Designing an antibody against a Mor transcription activator domain

The target is a bacterial protein containing a Mor transcription activator domain. Its site is mostly helical and rich in arginine, with hydrophobic side chains among the charges.

Target sequence: MISEDLERTIRTALSSAGIAQAEHVAASIMRAIRAEFEGESIYIDRQCSARVAERNRIIARAIADNASIDRLASRFGVTARLIRMIRAQYRQGRITP

The binder is an antibody Fv with a heavy chain (HC) and a light chain (LC).

Starting design: VH: EVQLVESGGGLVQPGGSLRLSCAASGYTSDDDDDNWVRQAPGKGLEWVGDIQGLINLINYNQNFKDRFTISRDKSKNTAYLQMNSLRAEDTAVYYCARSPDYPPYIGVLLYWGQGTLVTVSS VL: DIQMTQSPSSLSASVGDRVTITCRASESIGGLYRVVLNWFQQKPGKAPKLLIYSVSNLQSGVPSRFSGSGSGTDFTLTISSLQPEDFATYYCHQWTPFAQAFGQGTKVEIK

The two are predicted to dock like this:
């Protein structure tokens, strides 16, 4: 199963970093992932973070131009919570449009 | 309730340039999306690009992005397609289409013009 | 960019037939942002006309014999009982905030 392979990968990375109780920590990480994504299909793409970063920069630019949070959520098909999180990151200087 | 009128088509030689206009009237918003779609004789529809009013984003079909430029003058409620370095394969009817920026029509090409013919020929 | 593949490219049918046209996207990019799938009808010399928006929603003024379905990468337009005015070319269309594409079209001809 892919979830067993993912947990094993996380455990190996934790062990290589010298983290004590890597098996326990990996199980906790998997529990959180399952809680967030249970019943959903997840595709892990090598360029997934680049696509997310591009989306978030465009959203941040629109926020800087005073676009409504609800209208952005509708256009991009994301939650208002995600839009507010991007706004916080923009205000902290963590995203530059 | 929204009318779109394309203009600026005609005959042009290869390597030439042409600017198409799409004038909108009726119940419209500055936040609506304008689209350019073309159709070569006897062929299917091909998306050229869009300009999204809400977020000021311009996207192009990758095949055109170095030769074609989309812009909009909101004060005239008019979108433009600047076409440069024209080739024979650019011969087509060029349509504009508009998507309202409100549910359920976000991403829906609801309004269309009648098209303007561009012929690229020696 | 998105590529859309329609099947079949053309078909011949009689009035009253059930017609099914399929559309496949080259890949799904849903989940990261909004994806909208639409269907259009086009008659010679005319601009395209919207039939179905967002997979399955019938546009105002479109007869109920038209219906849409599908999910992921596979979508279907169905005409339950073909009428003389339905002989036309049909296109699927996909929209995202960053790119759009049309299928190559399906010409529906009278048998």
């Amino acid at each position: 199963m892919i979830s067993e392979d993912l947990e094993r990968t996380i455990r190996t990375a934790l062990s290589s970093a010298g983290i004590a109780q890597a098996e326990h920590v990996a199980a906790s990480i998997m529990r959180a992932i399952r809680a967030e994504f249970e019943g959903e299909s997840i595709y892990i793409d090598r360029q997934c973070s680049a696509r997310v970063a591009e989306r978030n920069r465009i959203i941040a630019r629109a926020i800087a131009d005073n676009a409504s949070i609800d209208r952005l959520a509708s256009r991009f098909g994301v939650t208002a919570r995600l839009i507010r999180m991007i706004r916080a990151q923009y205000r902290q200087g963590r995203i530059t449009p | 309730e929204v009318q779109l009128v394309e203009s600026g088509g005609g005959l042009v030689q290869p390597g030439g340039s042409l600017r198409l206009s799409c004038a909108a009237s009726g119940y419209t918003s500055d936040d609506d999306d304008d689209n350019w779609v073309r159709q070569a004789p006897g062929k299917g529809l091909e998306w050229v690009g869009d300009i999204q009013g809400l977020i000021n984003l311009i996207n192009y079909n990758q095949n055109f992005k170095d030769r074609f430029t989309i812009s909009r003058d909101k004060s005239k409620n008019t979108a433009y397609l600047q076409m440069n370095s024209l080739r024979a394969e650019d011969t087509a009817v060029y349509y504009c289409a508009r998507s309202p920026d409100y549910p359920p029509y976000i991403g829906v090409l609801l309004y269309w013009g009648q098209g303007t013919l561009v012929t690229v020929s020696s | 960019d998105i590529q859309m593949t329609q099947s079949p490219s053309s078909l011949s049918a009689s009035v009253g037939d059930r017609v099914t046209i399929t559309c496949r996207a080259s890949e799904s990019i849903g989940g990261l942002y909004r994806v909208v799938l639409n269907w259009f009808q086009q008659k010679p010399g005319k601009a395209p006309k919207l039939l179905i928006y967002s997979v399955s929603n019938l546009q105002s003024g479109v007869p109920s014999r038209f219906s849409g379905s599908g999910s992921g990468t596979d979508f279907t337009l169905t005409i339950s009982s073909l009428q003389p005015e339905d002989f036309a070319t049909y296109y699927c269309h996909q929209w995202t905030p960053f790119a759009q594409a049309f299928g190559q079209g399906t010409k529906v001809e009278i048998k």

Numbering runs sequentially along each chain. Binder residues carry HC or LC, and unprefixed residues belong to the target. All structures and binding effects here are computed, not measured.

At the start, HC D31, HC D33 and HC D101 form salt bridges with R71, R75 or both. HC I55, HC L57, LC P97 and LC F98 cover the hydrophobic patch around I58 and F76. Each trial modifies the best design so far and is compared with it.

Suppose HC L57P and LC F98I are introduced. What happens to binding? It probably weakens, so the starting design stays. Proline gives up the leucine's contact with I58. The LC ring lay against R55, I58 and F76, whereas isoleucine only grazes I58. HC I106 also loses S74 and R75. Thinner coverage of the hydrophobic patch may explain the decline.

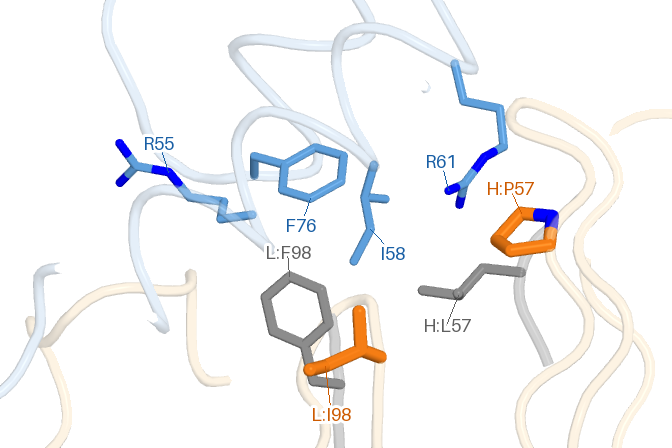
LC F98I and HC L57P near R55, I58, R61 and F76, with old side chains gray, new ones orange and target residues blue. In every panel, a dashed line is a polar contact in that particular model; the text goes by what most predictions agree on, which may be fewer bonds.

Does the variant with HC I106D, LC L32N and LC P97L weaken or strengthen the association? It is predicted to weaken it and is set aside. Aspartate trades nonpolar contact with S74 and R75 for a hydrogen bond to S74. Asparagine loses the leucine's contact with R51 and backbone hydrogen bond to R55. LC L97 adds R75 to its F76 contact, but HC D31 loses its salt bridge with R71.

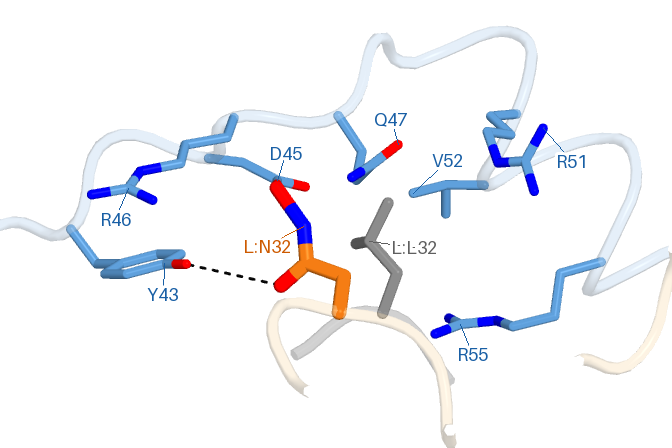
LC L32N beside D45, R46, R51 and R55.

What happens when the binder carries HC I55A and HC N56D? Predicted binding deteriorates sharply, and the pair is dropped. The isoleucine rested against A62, R75 and F76, which alanine is probably too short to span. The asparagine brushed D65, which could repel an aspartate. Both explanations are tentative, because the variant cannot be placed reliably on the target.

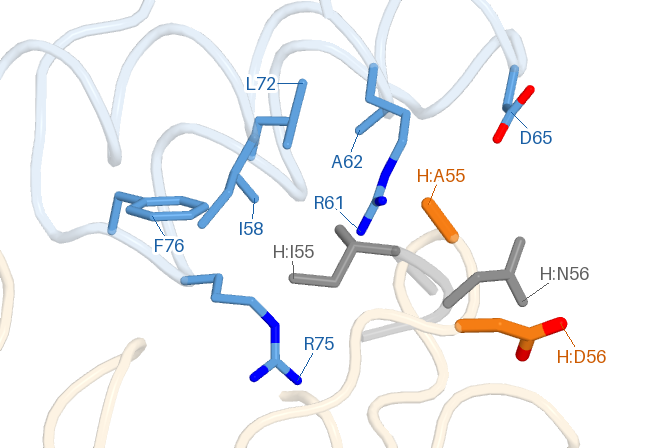
HC I55A and HC N56D near A62, D65, R75 and F76.

True or false: HC D33Y with LC L32F would cost the binder some binding. True, the predicted loss is large, and neither is kept. Tyrosine removes the charge that paired with R75, and phenylalanine puts a bulkier group where leucine met R51 and R55. Either could be disruptive, but the modelled complex is too uncertain to show new contacts.

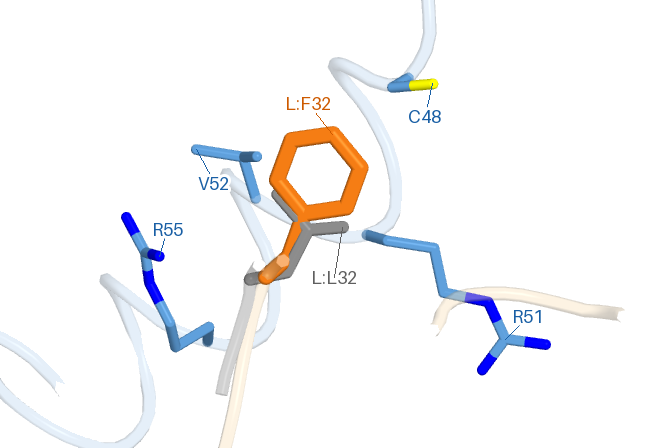
LC L32F near R51, V52 and R55.

Is binding diminished in the variant with HC L57W, HC I106Y and LC L32N? Yes, in the prediction, so the starting design remains. Tryptophan keeps I58, and tyrosine keeps S74 and R75 while adding a hydrogen bond to S74. Asparagine shifts from R51 to V52 and retains the backbone bond to R55. LC F98 loses F76, although the contacts offer no clear cause.

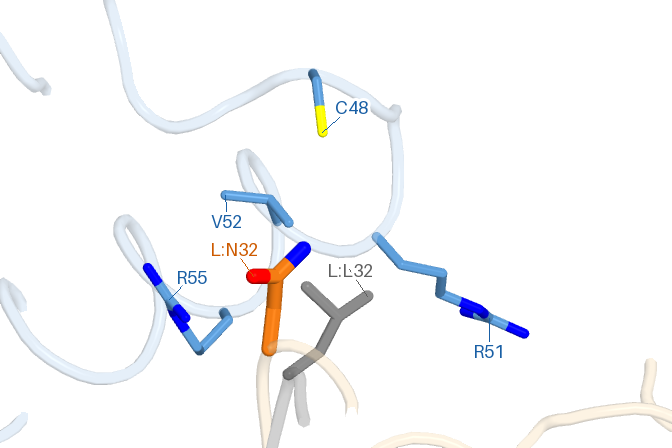
LC L32N among C48, R51, V52 and R55.

Is it true that HC L54V with HC I106V would leave binding unaffected? No, it is expected to drop steeply, and both are discarded. The leucine touched R71, and the isoleucine S74 and R75. Shorter valines may not reach these partners, though no dependable structure emerges to check this. Even conservative replacements can be costly together.

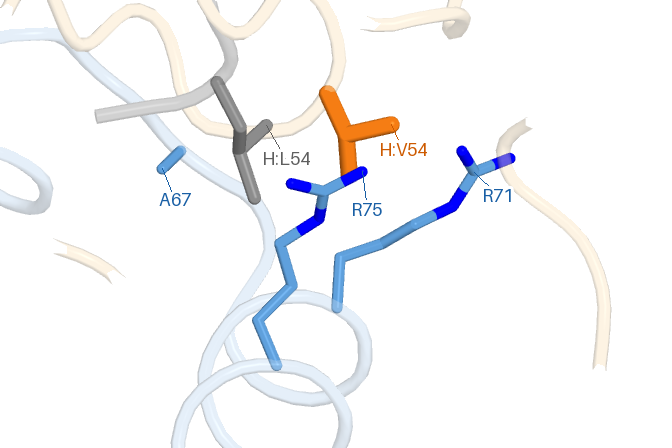
HC L54V near A67, R71 and R75.

Suppose HC I55V, LC R34K and LC W95Y are made together. How does binding respond? It probably weakens greatly, and none is adopted. All of the original residues bordered R75, the tryptophan only faintly, and the isoleucine and arginine also met F76. Shrinking them together may loosen this region, but the variant's position is too uncertain to assign blame.

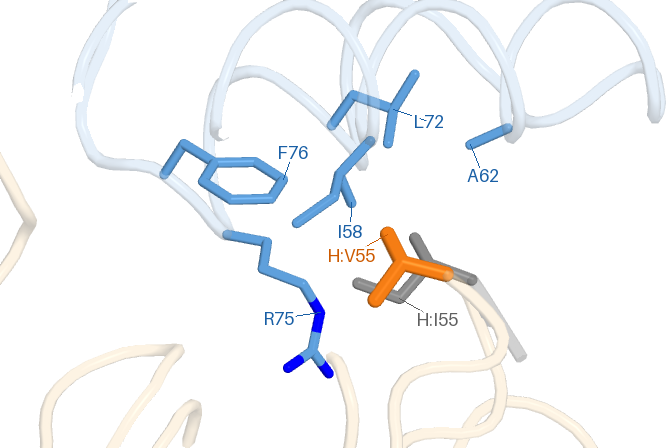
HC I55V near A62, R75 and F76.

Do HC L54F and HC Y102D weaken or strengthen the association? They are predicted to strengthen it, and this becomes the best design so far. Leucine touched only R71, while the broader phenylalanine also reaches A67 and L72. Neither tyrosine nor aspartate at HC 102 makes a lasting contact, though added negative charge may suit this arginine-rich surface. The trial cannot divide the credit.

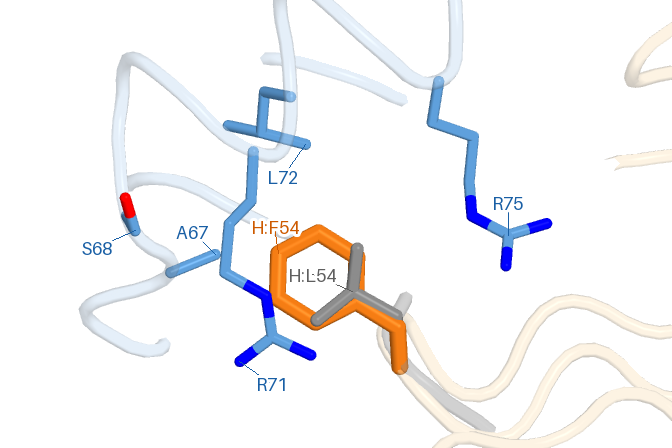
HC L54F beside A67, R71 and L72, with the old binder superimposed on the new pose.

What happens to binding with LC E27W, LC I29E and LC Y33V? It probably stays level, so these are not retained. The salt bridge with R51 passes from LC 27 to the new glutamate at LC 29, and the tryptophan merely skims R51. Valine settles against R55, which tyrosine only brushed. Relocating the charge plausibly makes an even trade.

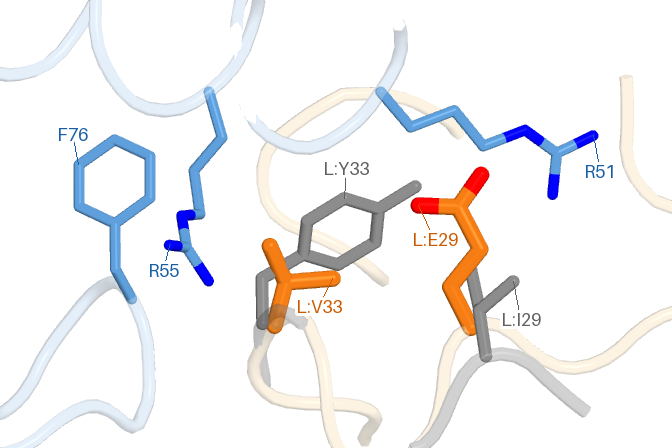
LC Y33V and LC I29E near R51, R55 and F76, with the old binder superimposed on the new pose.

True or false: HC D31Q, HC P103Y and LC R34Y would cost binding. True, a large loss is predicted, and the set is dropped. Glutamine reduces the R71 salt bridge to a hydrogen bond, and HC Y103 loses the proline's faint touch on S74. LC Y34 keeps the backbone bond with F76 and meets G77, but gives up side-chain packing with R75 and F76 and a hydrogen bond to the S74 backbone. These losses may add up.

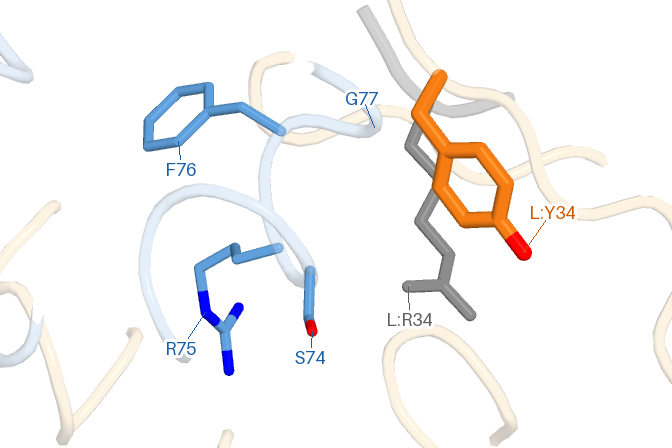
LC R34Y beside S74, R75, F76 and G77.

Is binding diminished by HC I55Y, HC N56M and HC L57E? Yes, greatly in the prediction, so none carries forward. Tyrosine keeps F76 and exchanges A62 for I58 and R75, while glutamate keeps I58 and gains a salt bridge with R61. However, HC 56 loses its backbone hydrogen bond to R61, and HC Q52 its bond to R75. The bulky ring may displace its neighbors in the loop.

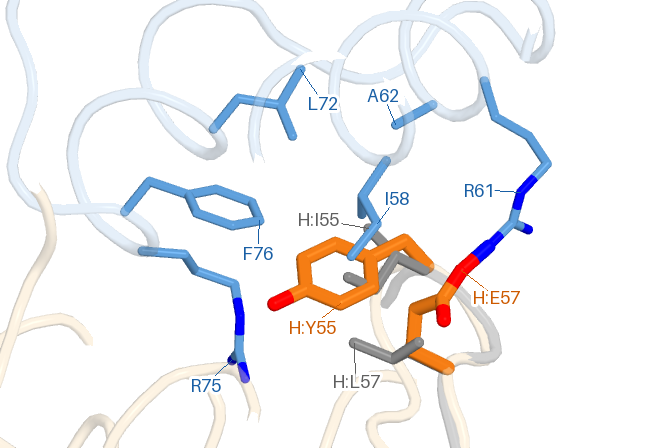
HC I55Y and HC L57E near I58, R61, R75 and F76, with the old binder superimposed on the new pose.

Is it true that HC N56S with LC G30I would leave binding unaffected? Yes, predicted binding is essentially unchanged, and the best design so far stands. Serine preserves the hydrogen bond to R61, which is made through the backbone and so need not depend on asparagine. Neither residue at LC 30 stays in contact with the target.

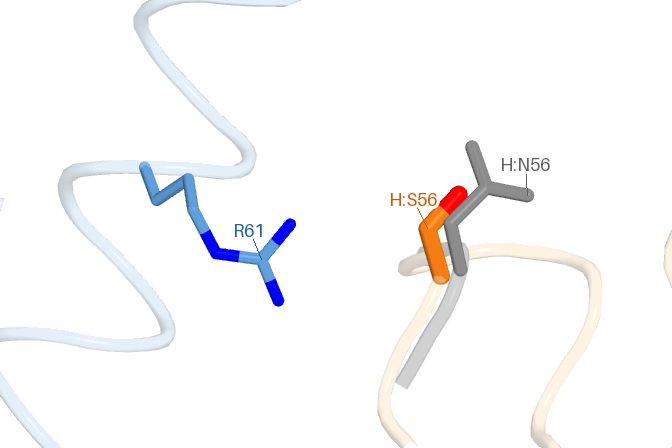
HC N56S beside R61.

Suppose the binder receives HC Q52H, HC I55V and HC D101E. What becomes of binding? It likely weakens, and these are set aside. Histidine preserves the hydrogen bond to R75, but valine trades A62 and F76 for I58 and R75. Glutamate pairs only with R71, where aspartate also engaged R75. Keeping a side chain's chemistry does not guarantee keeping its geometry.

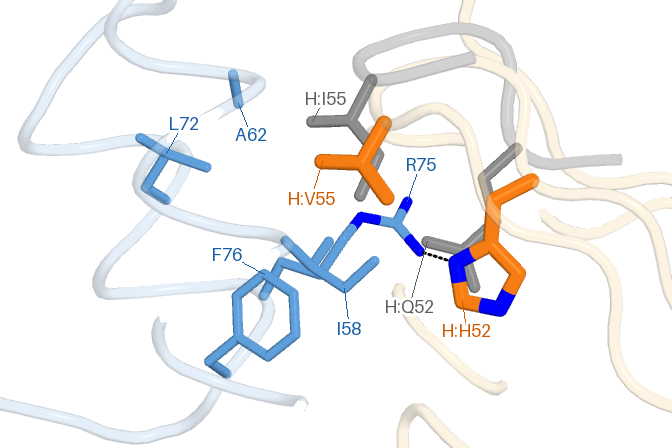
HC I55V and HC Q52H near I58, A62, R75 and F76.

Do HC F54L and HC N56S weaken or strengthen the association? Neither, by the prediction, so HC F54 and HC N56 stay. Leucine gives up A67 and L72, HC D31 regains close packing with R71, and serine keeps the R61 bond. The ring therefore seems dispensable, hinting that HC Y102D contributed to the earlier gain.

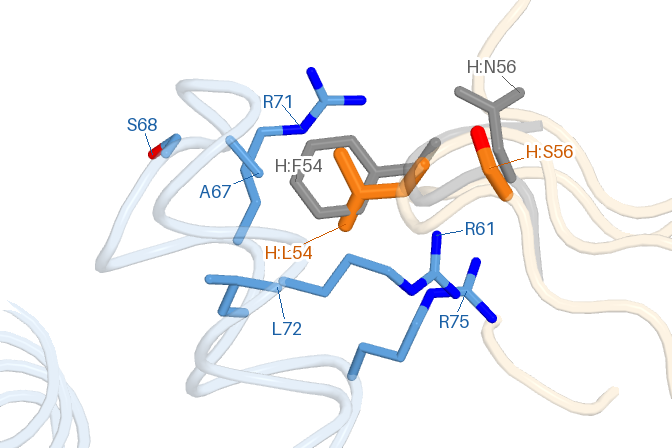
HC F54L and HC N56S near R61, A67, R71 and L72.

What happens with HC L57I, HC I106N and LC R34N? Binding probably deteriorates badly, and all are discarded. HC I57 still meets I58, but HC N106 only grazes R75, which isoleucine lay against. LC N34 holds F76 and reaches G77, yet loses R75 and the bond to the S74 backbone. As with tyrosine at this position, losing that bond may matter.

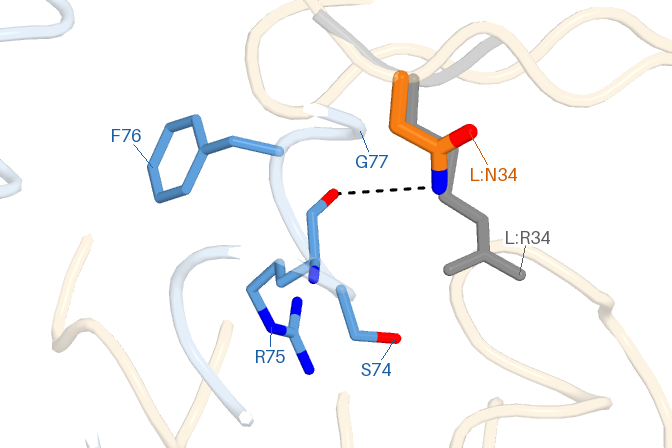
LC R34N beside S74, R75, F76 and G77.

True or false: HC N56S, LC Y33W and LC P97W would cost binding. False, it is predicted to gain, and this is now the best design so far. LC W33 lies against R51 and V52, where tyrosine made only glancing contacts. LC P97 touched just F76, whereas tryptophan spans R51, E54, R55, I58 and F76. Broad rings suit both hydrophobic residues and the long stems of arginines, apparently outweighing the lost LC E27 salt bridge with R51. Serine again keeps the R61 bond and looked neutral before, so the tryptophans probably drive the gain.

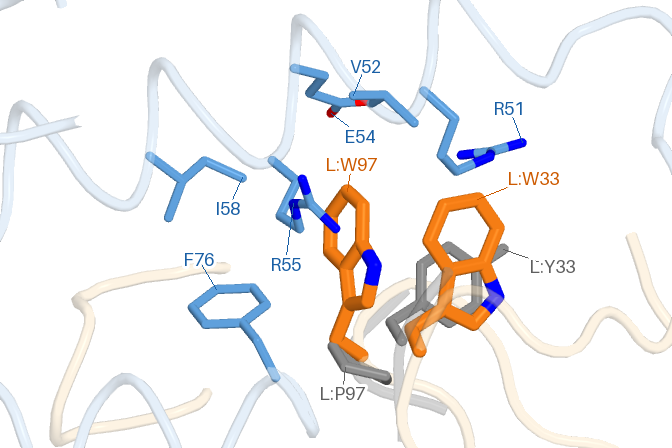
LC P97W and LC Y33W beside R51, V52, E54, R55, I58 and F76, with the old binder superimposed on the new pose.

Is binding diminished by HC D101S, LC G30I and LC R34K? No, it is predicted to be enhanced, and all are kept. Serine replaces salt bridges with a hydrogen bond to R71 and a backbone hydrogen bond to R75, while HC D102 now pairs with R71. Lysine loses the backbone bond with F76 but keeps the bond to S74 and rests against F76 and G77. Isoleucine, previously out of contact, just brushes S16. Credit cannot be separated, but the earlier loss involving LC R34K evidently depends on its context.

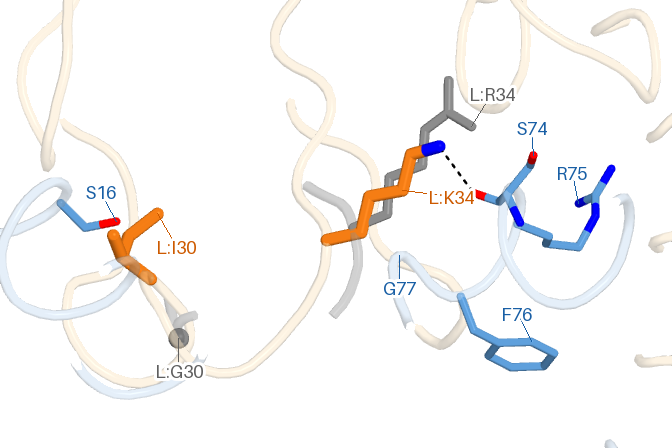
LC R34K and LC G30I near S16, S74, F76 and G77, with the old binder superimposed on the new pose.

This design is the best overall, with a confidently modelled interface and far better predicted binding than the start. It carries HC L54F, HC N56S, HC D101S, HC Y102D, LC G30I, LC Y33W, LC R34K and LC P97W.

Final design: VH: EVQLVESGGGLVQPGGSLRLSCAASGYTSDDDDDNWVRQAPGKGLEWVGDIQGFISLINYNQNFKDRFTISRDKSKNTAYLQMNSLRAEDTAVYYCARSPSDPPYIGVLLYWGQGTLVTVSS VL: DIQMTQSPSSLSASVGDRVTITCRASESIIGLWKVVLNWFQQKPGKAPKLLIYSVSNLQSGVPSRFSGSGSGTDFTLTISSLQPEDFATYYCHQWTWFAQAFGQGTKVEIK

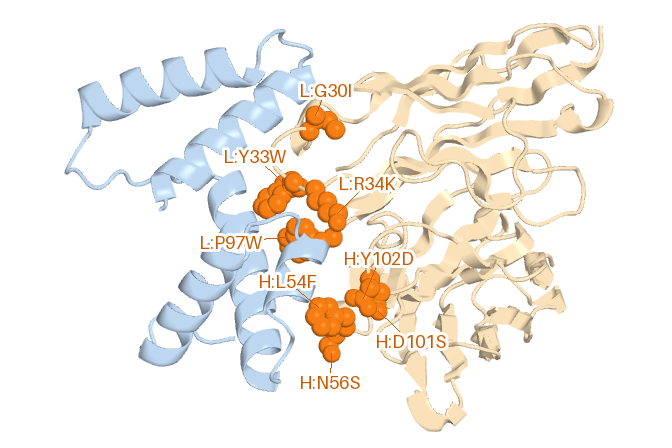
The final complex, with the target pale blue, the binder pale orange and side chains that differ from the start as orange spheres.

The predictions favor acidic and polar partners for R71 and R75: aspartates at HC 31, HC 33 and HC 102, supported by HC Q52 and HC S101. Over the surface from R51 to I58 and F76, they favor broad aromatics, namely LC W33 and LC W97 alongside LC F98. They also favor hydrophobic HC I55, HC L57 and HC I106, phenylalanine or leucine at HC 54, and a long, basic side chain at LC 34 that reaches the S74 backbone.

The predictions argue against replacing HC I55 or HC I106, removing the charge at HC 31 or HC 33, or putting tyrosine or asparagine at LC 34. Each of those replacements comes with others, so the warnings are provisional. A new salt bridge or a larger ring appears to help only when the surrounding fit survives.